Designing a nanobody against UPF0250 protein PN36_04485

The target is the bacterial UPF0250 protein PN36_04485.

Target sequence: MNDEDIDLFDFPCEFSLKVMGKSADDFEVLIVKIVRRHCQDLGAVTTRSSKGGKYMSVTVAITAQSRIQLDALYTELSGHERVVMVL

Starting nanobody, numbered sequentially along the chain: EVQLQASGGGFVQPGGSLRLSCAASGATSGFRAAGWFRQAPGKEREFVSAITLFTGSIHYYADSVKGRFTISRDNSKNTVYLQMNSLRAEDTATYYCAWWSTEDLDDGYAYWGQGTQVTVSS

Co-folded model of the target and the binder:
């Protein structure tokens, strides 16, 4: 994310984060642990598998408090070896 | 409705290059990312690469293609490209483009284009 995108948001705001990775029994727990290091209150957590079952996604609703928080969260997630992509 | 047109596949020798294109038309608002999956006969469809569609684009690559493939997008935000260099026999597959939205919390769903065949053979 860059400064121009963040300048358009009024914090705090609701934000829906989607994280995709290879399917594994512990993937949801892994993602939730990472998100909790950055966000105190999590909303709905939804997990879905791809048609072939090779990939899964975890969607986490959060209340984003600042640009600093979002940048830190995305940096940790996008750099994690178990994460294919973050939307 | 979104329509996706993938193109650029073909036959190439190992070590060669191809550039795939995925053009989107119709209602493209609300999409957060676009990218590519591939599928070889008898195998599961696998992730190749993706790029976010908003300012400050983030590029994602499967480990098997890092350093060889480059994803990019047009300034218009309606076309995504995959530059495939140093192609190998194991890259042979049908390549499908996909566009994702995160506005629907229940939707890990992507819109899929028709595939384009990439064949790497000596």
């Amino acid at each position: 994310m860059n400064d121009e995108d963040i300048d358009l948001f009024d914090f705090p705001c609701e934000f829906s984060l989607k994280v995709m990775g290879k399917s594994a029994d512990d993937f949801e727990v892994l993602i939730v642990k990472i998100v909790r290091r950055h966000c105190q209150d999590l909303g709905a957590v939804t997990t879905r598998s791809s048609k072939g079952g090779k990939y899964m996604s975890v969607t986490v609703a959060i209340t984003a408090q600042s640009r600093i928080q979002l940048d830190a969260l995305y940096t940790e997630l996008s750099g994690h070896e178990r994460v294919v992509m973050v939307l | 409705e979104v329509q996706l047109q993938a193109s650029g596949g073909g036959f190439v020798q190992p070590g060669g290059s191809l550039r795939l294109s995925c053009a989107a038309s119709g209602a493209t608002s609300g999409f957060r990312a676009a990218g590519w999956f591939r599928q070889a006969p008898g195998k599961e469809r696998e992730f190749v690469s993706a790029i976010t569609l908003f300012t400050g684009s983030i590029h994602y690559y499967a480990d098997s293609v890092k350093g060889r493939f480059t994803i990019s997008r047009d300034n218009s935000k309606n076309t995504v490209y995959l530059q495939m260099n140093s192609l190998r026999a194991e890259d042979t597959a049908t390549y499908y483009c996909a566009w994702w939205s995160t506005e629907d919390l229940d939707d890990g769903y992507a819109y899929w284009g028709q595939g384009t065949q990439v064949t790497v053979s000596s």

All structures and outcomes here come from computed predictions, and none is measured.

Step 1. Does L105Y, in the binder's CDR3, lower binding to the target? Result: No, predicted binding holds steady. L105 only grazes target S16 and T59, and tyrosine finds no lasting partner, so the ring seems to add little. Binder R32 gains contact with target F15, but the starting sequence remains the working design.

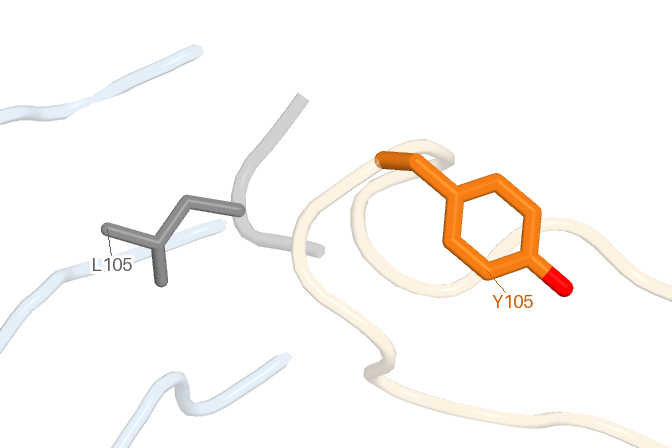
L105Y, with the old binder laid onto the new pose and no target residue near enough to draw; close-ups show old side chains in gray, new ones in orange and target residues in blue. These views use one predicted model apiece and draw its polar contacts as dashes; the discussion ignores those that don't recur across predictions.

Step 2. What does Y109L, also in CDR3, do to the interaction? Result: It tightens the predicted interaction. Neither side chain touches the target consistently, but the pose shifts, bringing binder R32 against target F15 and binder A50 against target M85. The benefit is probably indirect, perhaps because the smaller residue lets the binder settle differently. Y109L joins the working design.

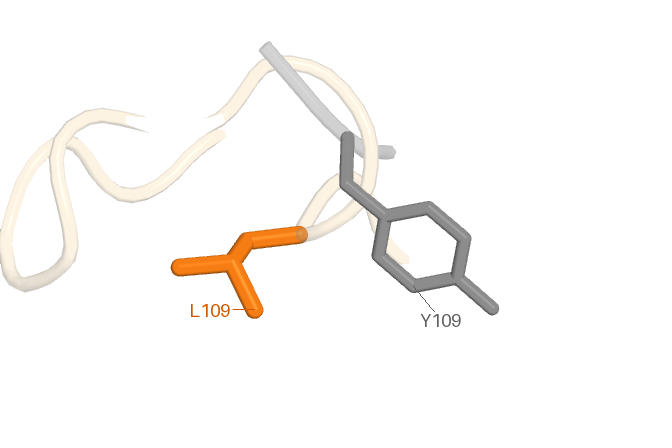
Y109L, with no target residue close enough to be drawn.

Step 3. What happens to affinity when I58F enters CDR2? Result: Predicted affinity stays about level. I58 rests against target helix residues Y74 and S78, and phenylalanine extends that reach to M1 and T75. Binder Y60 gains a hydrogen bond to target S78 and binder D106 a salt bridge with target R48, but binder F54 loses target Y74. Gains and loss may offset each other, and I58 stays.

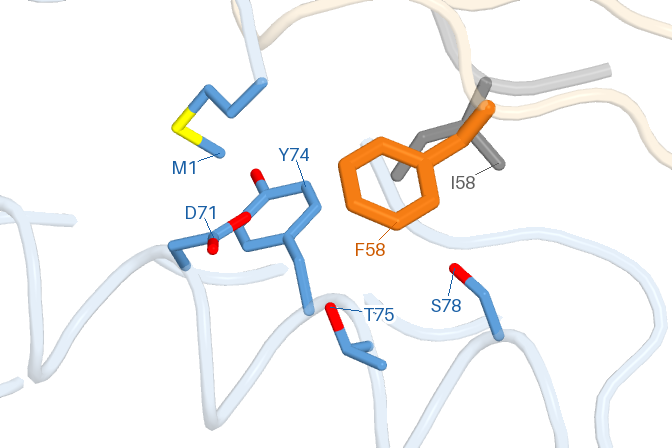
I58F beside target M1, D71, Y74, T75 and S78.

Step 4. Is R32H, in CDR1, an upgrade over the working design? Result: No, it is a large downgrade in predicted binding. R32 lies against target F15 and hydrogen-bonds to target Y74 and the backbone of S16 and L87. With histidine, the binder cannot be placed reliably. The short ring probably lacks the reach and the multiple hydrogen-bond donors of arginine, which is retained.

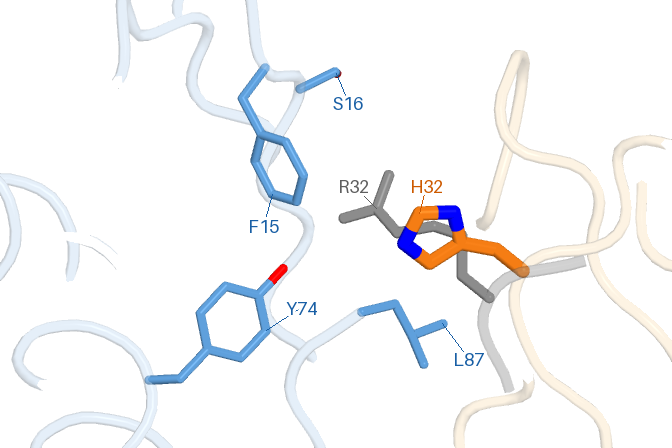
R32H with target F15, S16, Y74 and L87.

Step 5. Would T55H, in CDR2, hurt the binder's grip? Result: No, the modelled grip is much the same. T55 only brushes target R67, D71 and Y74, whereas histidine sits against I6 and Y74. Elsewhere, binder E46 loses its salt bridge with target K54, and the backbone of binder L105 loses its hydrogen bond to target K18. A ring evidently fits, but this one brings no net gain and is not kept.

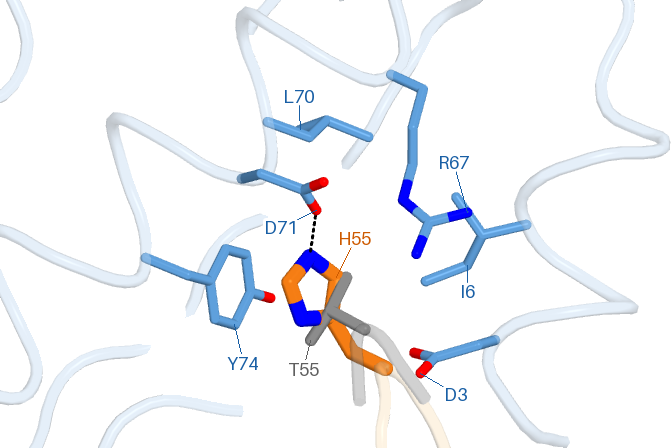
T55H among target D3, I6, R67, L70, D71 and Y74.

Step 6. Does binding drop with F54R+G56A in CDR2? Result: Yes, predicted binding drops. Binder F54 lies against the target's aromatic F15 and Y74, while G56 has no stable partner. In the variant's shifted pose, R54 meets target N2 and D5, and the A56 backbone hydrogen-bonds to N2. Binder T55, W100 and D104 pick up target E4, M20 and R48, respectively, but binder R32 loses target F15, S16 and Y74. Disruption around the aromatic patch may explain the drop, though this step cannot separate the substitutions. Neither is kept.

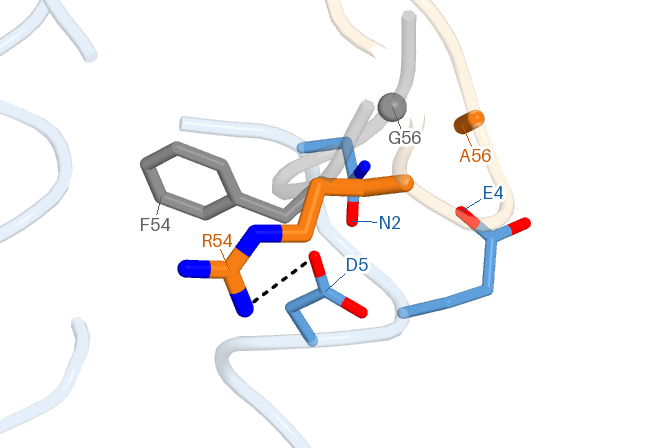
F54R+G56A near target N2, E4 and D5, with the old binder laid onto the new pose.

Step 7. What does T102V, in CDR3, do to the interaction? Result: Nothing notable; the predicted interaction holds. T102 has no consistent contact, while the similarly shaped but nonpolar valine touches target S16. The backbone hydrogen bond to target K18 passes from binder L105 to D104, and binder D107 meets target S50. This looks like a rearrangement without net benefit, and the working design is unchanged.

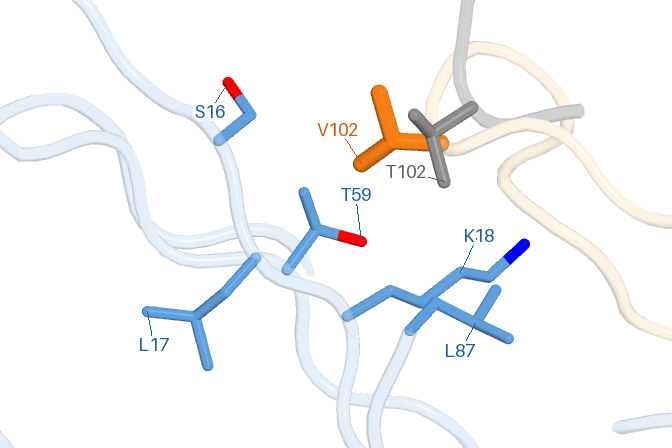
T102V beside target S16, L17, K18, T59 and L87.

Step 8. What happens to affinity with D106E in CDR3? Result: Predicted affinity hardly moves. D106 is at the edge of contact with target K18. Glutamate preserves the negative charge and hydrogen-bonds to target R48 through its backbone, but the links from binder E46 to target K54 and binder L105 to target K18 disappear. The extra length seems to offer no advantage, so D106 stays.

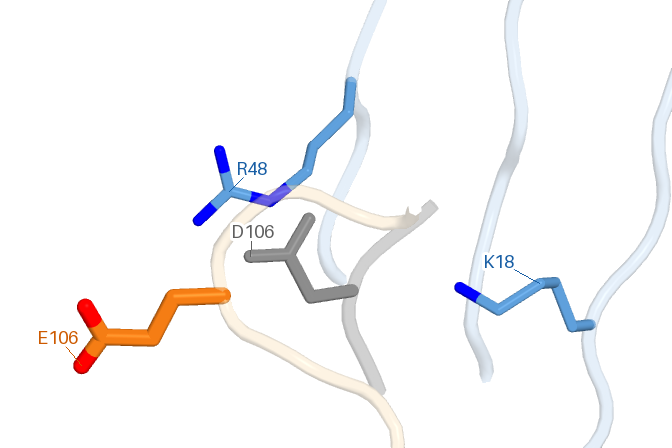
D106E with target K18 and R48.

Step 9. Is A33V, in CDR1, an upgrade for binding? Result: No, it is a predicted downgrade. A33 makes light contact with M85 and L87 on the target's final strand, and the valine variant yields no dependable binding pose. Although the surface is hydrophobic, there may be too little room for a branched side chain. Alanine is retained.

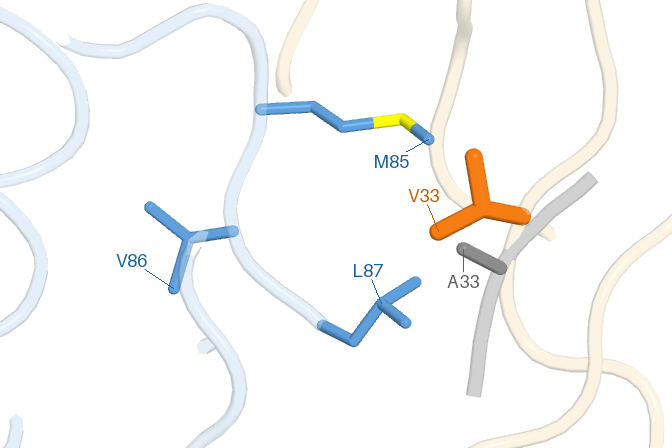
A33V next to target M85, V86 and L87.

Step 10. Would I58V hurt the binder's grip? Result: Yes, it is predicted to weaken binding sharply. I58 contacts target Y74 and S78, but with valine, just a methyl group shorter, the placement of the binder becomes uncertain. Since the larger phenylalanine is tolerated in step 3, this position probably needs enough hydrophobic bulk to reach the helix. I58 stays.

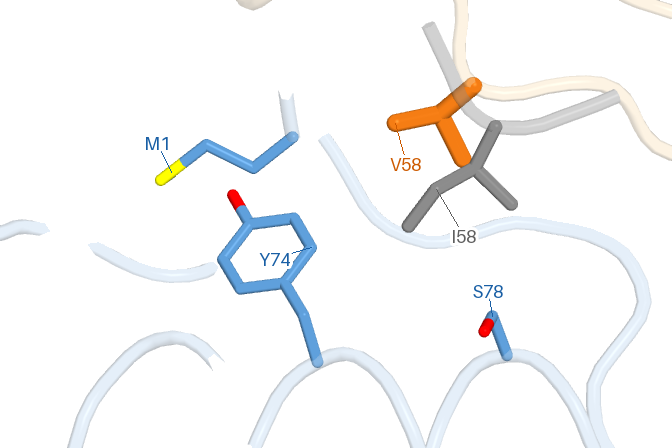
I58V with target M1, Y74 and S78.

Step 11. Does R32I lower binding to the target? Result: Yes, predicted binding falls steeply. No trustworthy pose emerges to replace arginine's contacts with target F15, S16, Y74 and L87. Isoleucine is hydrophobic, but its side chain cannot form hydrogen bonds. Together with step 4, this suggests that the site needs both length and a polar tip. R32 remains.

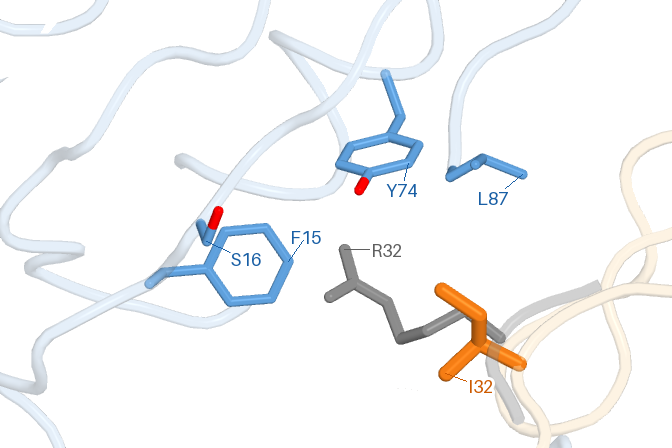
R32I laid onto the earlier design's pose, with target F15, S16, Y74 and L87.

Step 12. What does F54L do to the interaction? Result: It loosens the predicted interaction. Phenylalanine contacts target F15 and Y74, whereas leucine only skims target D5. Hydrophobicity alone seems insufficient, and a flat ring probably suits these aromatic neighbors better. That reading also fits step 6, and F54 is retained.

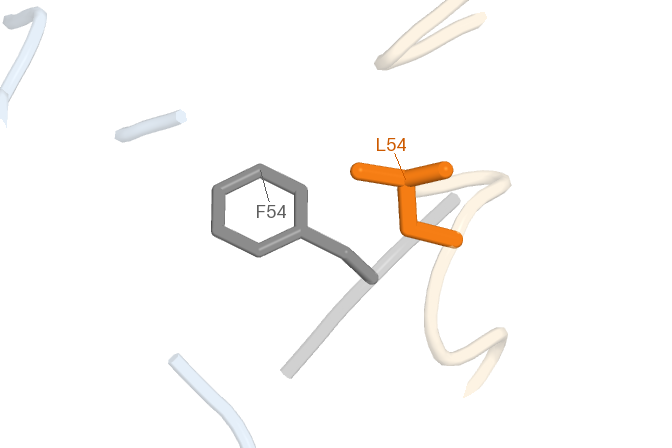
F54L, with the old binder laid onto the new pose and no target residue near enough to draw.

Step 13. What happens to affinity when L105S is introduced? Result: Predicted affinity rises. The backbone hydrogen bond at this position switches from target K18 to R48, and the backbone of binder S101 takes over K18. Binder D104 gains a salt bridge with target R48 and binder L109 reaches target S50, although binder E46 loses target K54. A small polar residue may let CDR3 lie better along the target's strands than leucine or tyrosine does. L105S is carried forward.

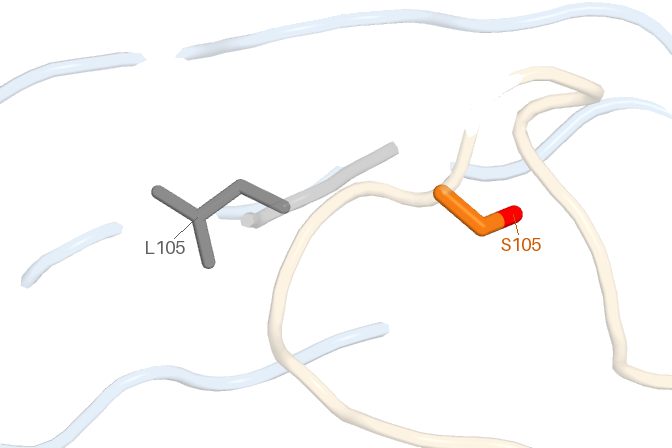
L105S, with the old binder laid onto the new pose and no target residue within drawing range.

Step 14. Is S105A an upgrade over the working design? Result: No, the prediction marks it down. The backbone hydrogen bond to target R48 fades to a slight touch. Contacts also vanish between binder A33 and target L87, binder F47 and target M20, and binder S101 and target K18. Small size is apparently not enough; serine's hydroxyl may help hold the loop's shape. S105 stays.

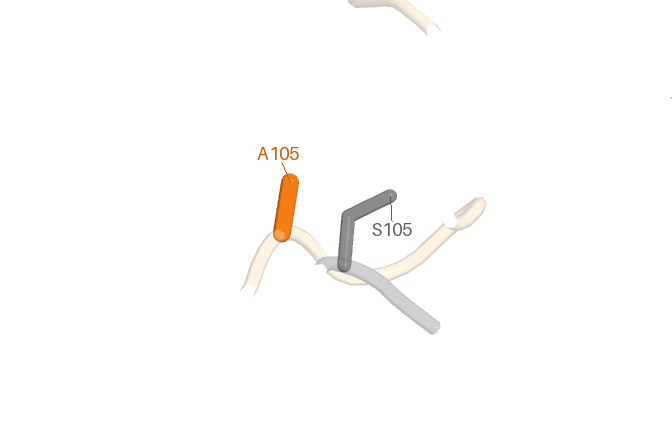
S105A, with no target residue close enough to appear.

Step 15. Would T102V hurt the grip now that the binder carries S105? Result: No, it is predicted to improve it. Threonine and valine both lie against target S16, so the contacts do not explain the gain. The same substitution is neutral in step 7, which suggests that its value depends on the surrounding loop. T102V enters the working design.

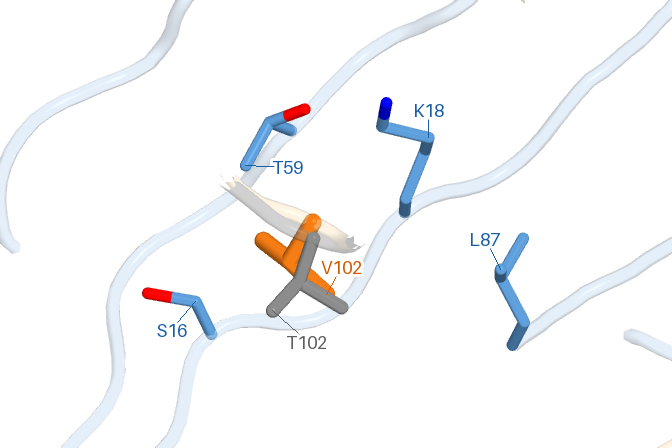
T102V with target S16, K18, T59 and L87.

Step 16. Does binding drop with G108D in CDR3? Result: Yes, it drops in the prediction. The G108 backbone hydrogen-bonds to target S57, and aspartate also bonds to S57, while binder F54 and T55 gain contact with target F15 and Y74, respectively. These contacts do not account for the decline, though losing glycine's flexibility could strain the loop. The working design is unchanged.

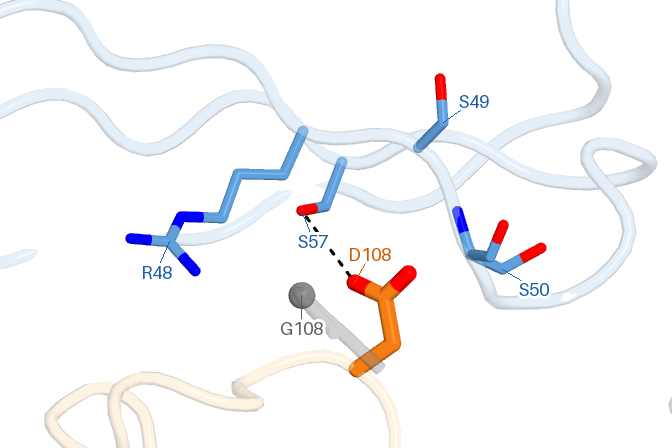
G108D near target R48, S49, S50 and S57.

Step 17. What does D106S do to the interaction? Result: It weakens the modelled interaction. Neither residue holds a lasting target contact, and binder F54 gains target F15, so the contacts give no explanation. Because glutamate is tolerated in step 8, negative charge near target K18 and R48 may matter even without a fixed salt bridge. D106 stays.

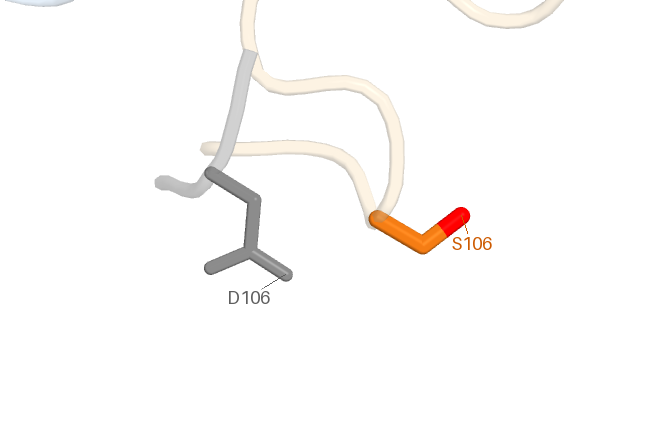
D106S, with the old binder laid onto the new pose and no target residue near enough to show.

Step 18. What happens to affinity when T55F+G108D is introduced? Result: Predicted affinity rises. T55 touches target D3 and hydrogen-bonds to its backbone, whereas F55 nestles among target I6, F15, R67, L70 and Y74. At binder position 108, the bond to target S57 gives way to contact with target K51, including a hydrogen bond to its backbone. Binder F47 loses target M20. Since G108D alone does worse in step 16, T55F appears to drive the gain, probably by filling this largely hydrophobic site better than threonine or histidine. Whether D108 helps alongside it is untested. Both are carried forward.

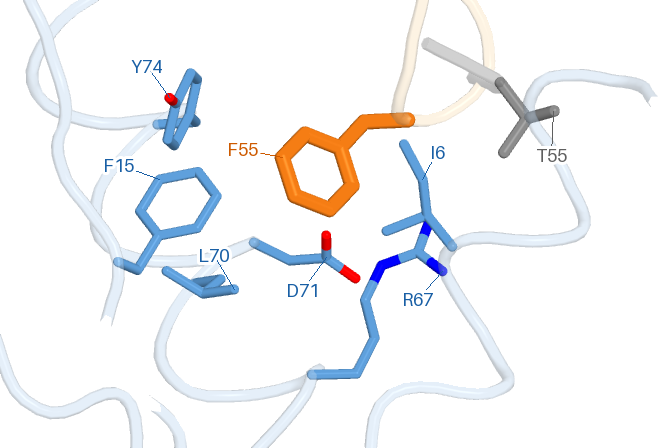
T55F among target I6, F15, R67, L70, D71 and Y74, with the old binder laid onto the new pose.

The best design overall carries T55F+T102V+L105S+G108D+Y109L. Its predicted binding is far better than that of the starting nanobody, and its interface is modelled with confidence.

Final sequence: EVQLQASGGGFVQPGGSLRLSCAASGATSGFRAAGWFRQAPGKEREFVSAITLFFGSIHYYADSVKGRFTISRDNSKNTVYLQMNSLRAEDTATYYCAWWSVEDSDDDLAYWGQGTQVTVSS

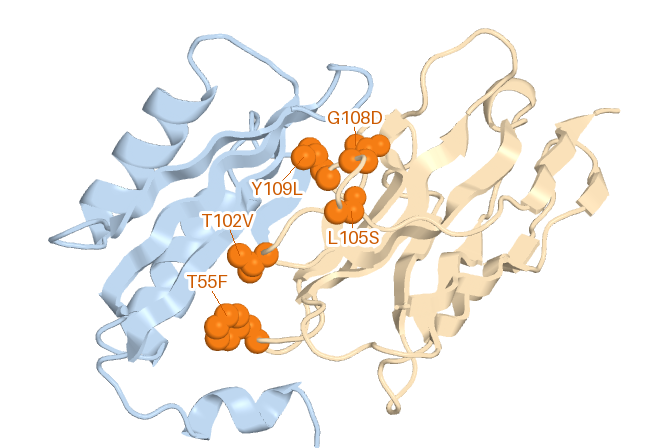
The whole final complex, with the target in pale blue, the binder in pale orange and side chains that differ from the start as orange spheres.

Against this target, the predictions favor a binder that engages the patch around target F15 and Y74. They call for arginine at binder position 32 to hydrogen-bond to target S16, Y74 and L87, phenylalanine at binder 54 and 55, and a hydrophobic residue at least as large as isoleucine at binder 58. A small alanine at binder 33 suits target L87.

Binder F37, F47, A50, Y60 and W100 supply mostly nonpolar contacts across target Y55, V84, M85, V86 and L87, with F47 and Y60 adding hydrogen bonds. These positions are never varied, so their preferences are untested.

In CDR3, the predictions favor serine at 105 together with valine at 102, an acidic residue at 106 and leucine at 109. In the final model, binder D104 forms salt bridges with target K18 and R48, the backbones of binder S101 and V102 bond to K18, and binder L109 lies against target R48, S49, S50, Y55 and M56.

The changes they disfavor in the binder are histidine or isoleucine at 32, valine at 33 or 58, loss of the ring at 54, alanine at 105, serine at 106, and aspartate at 108 without F55.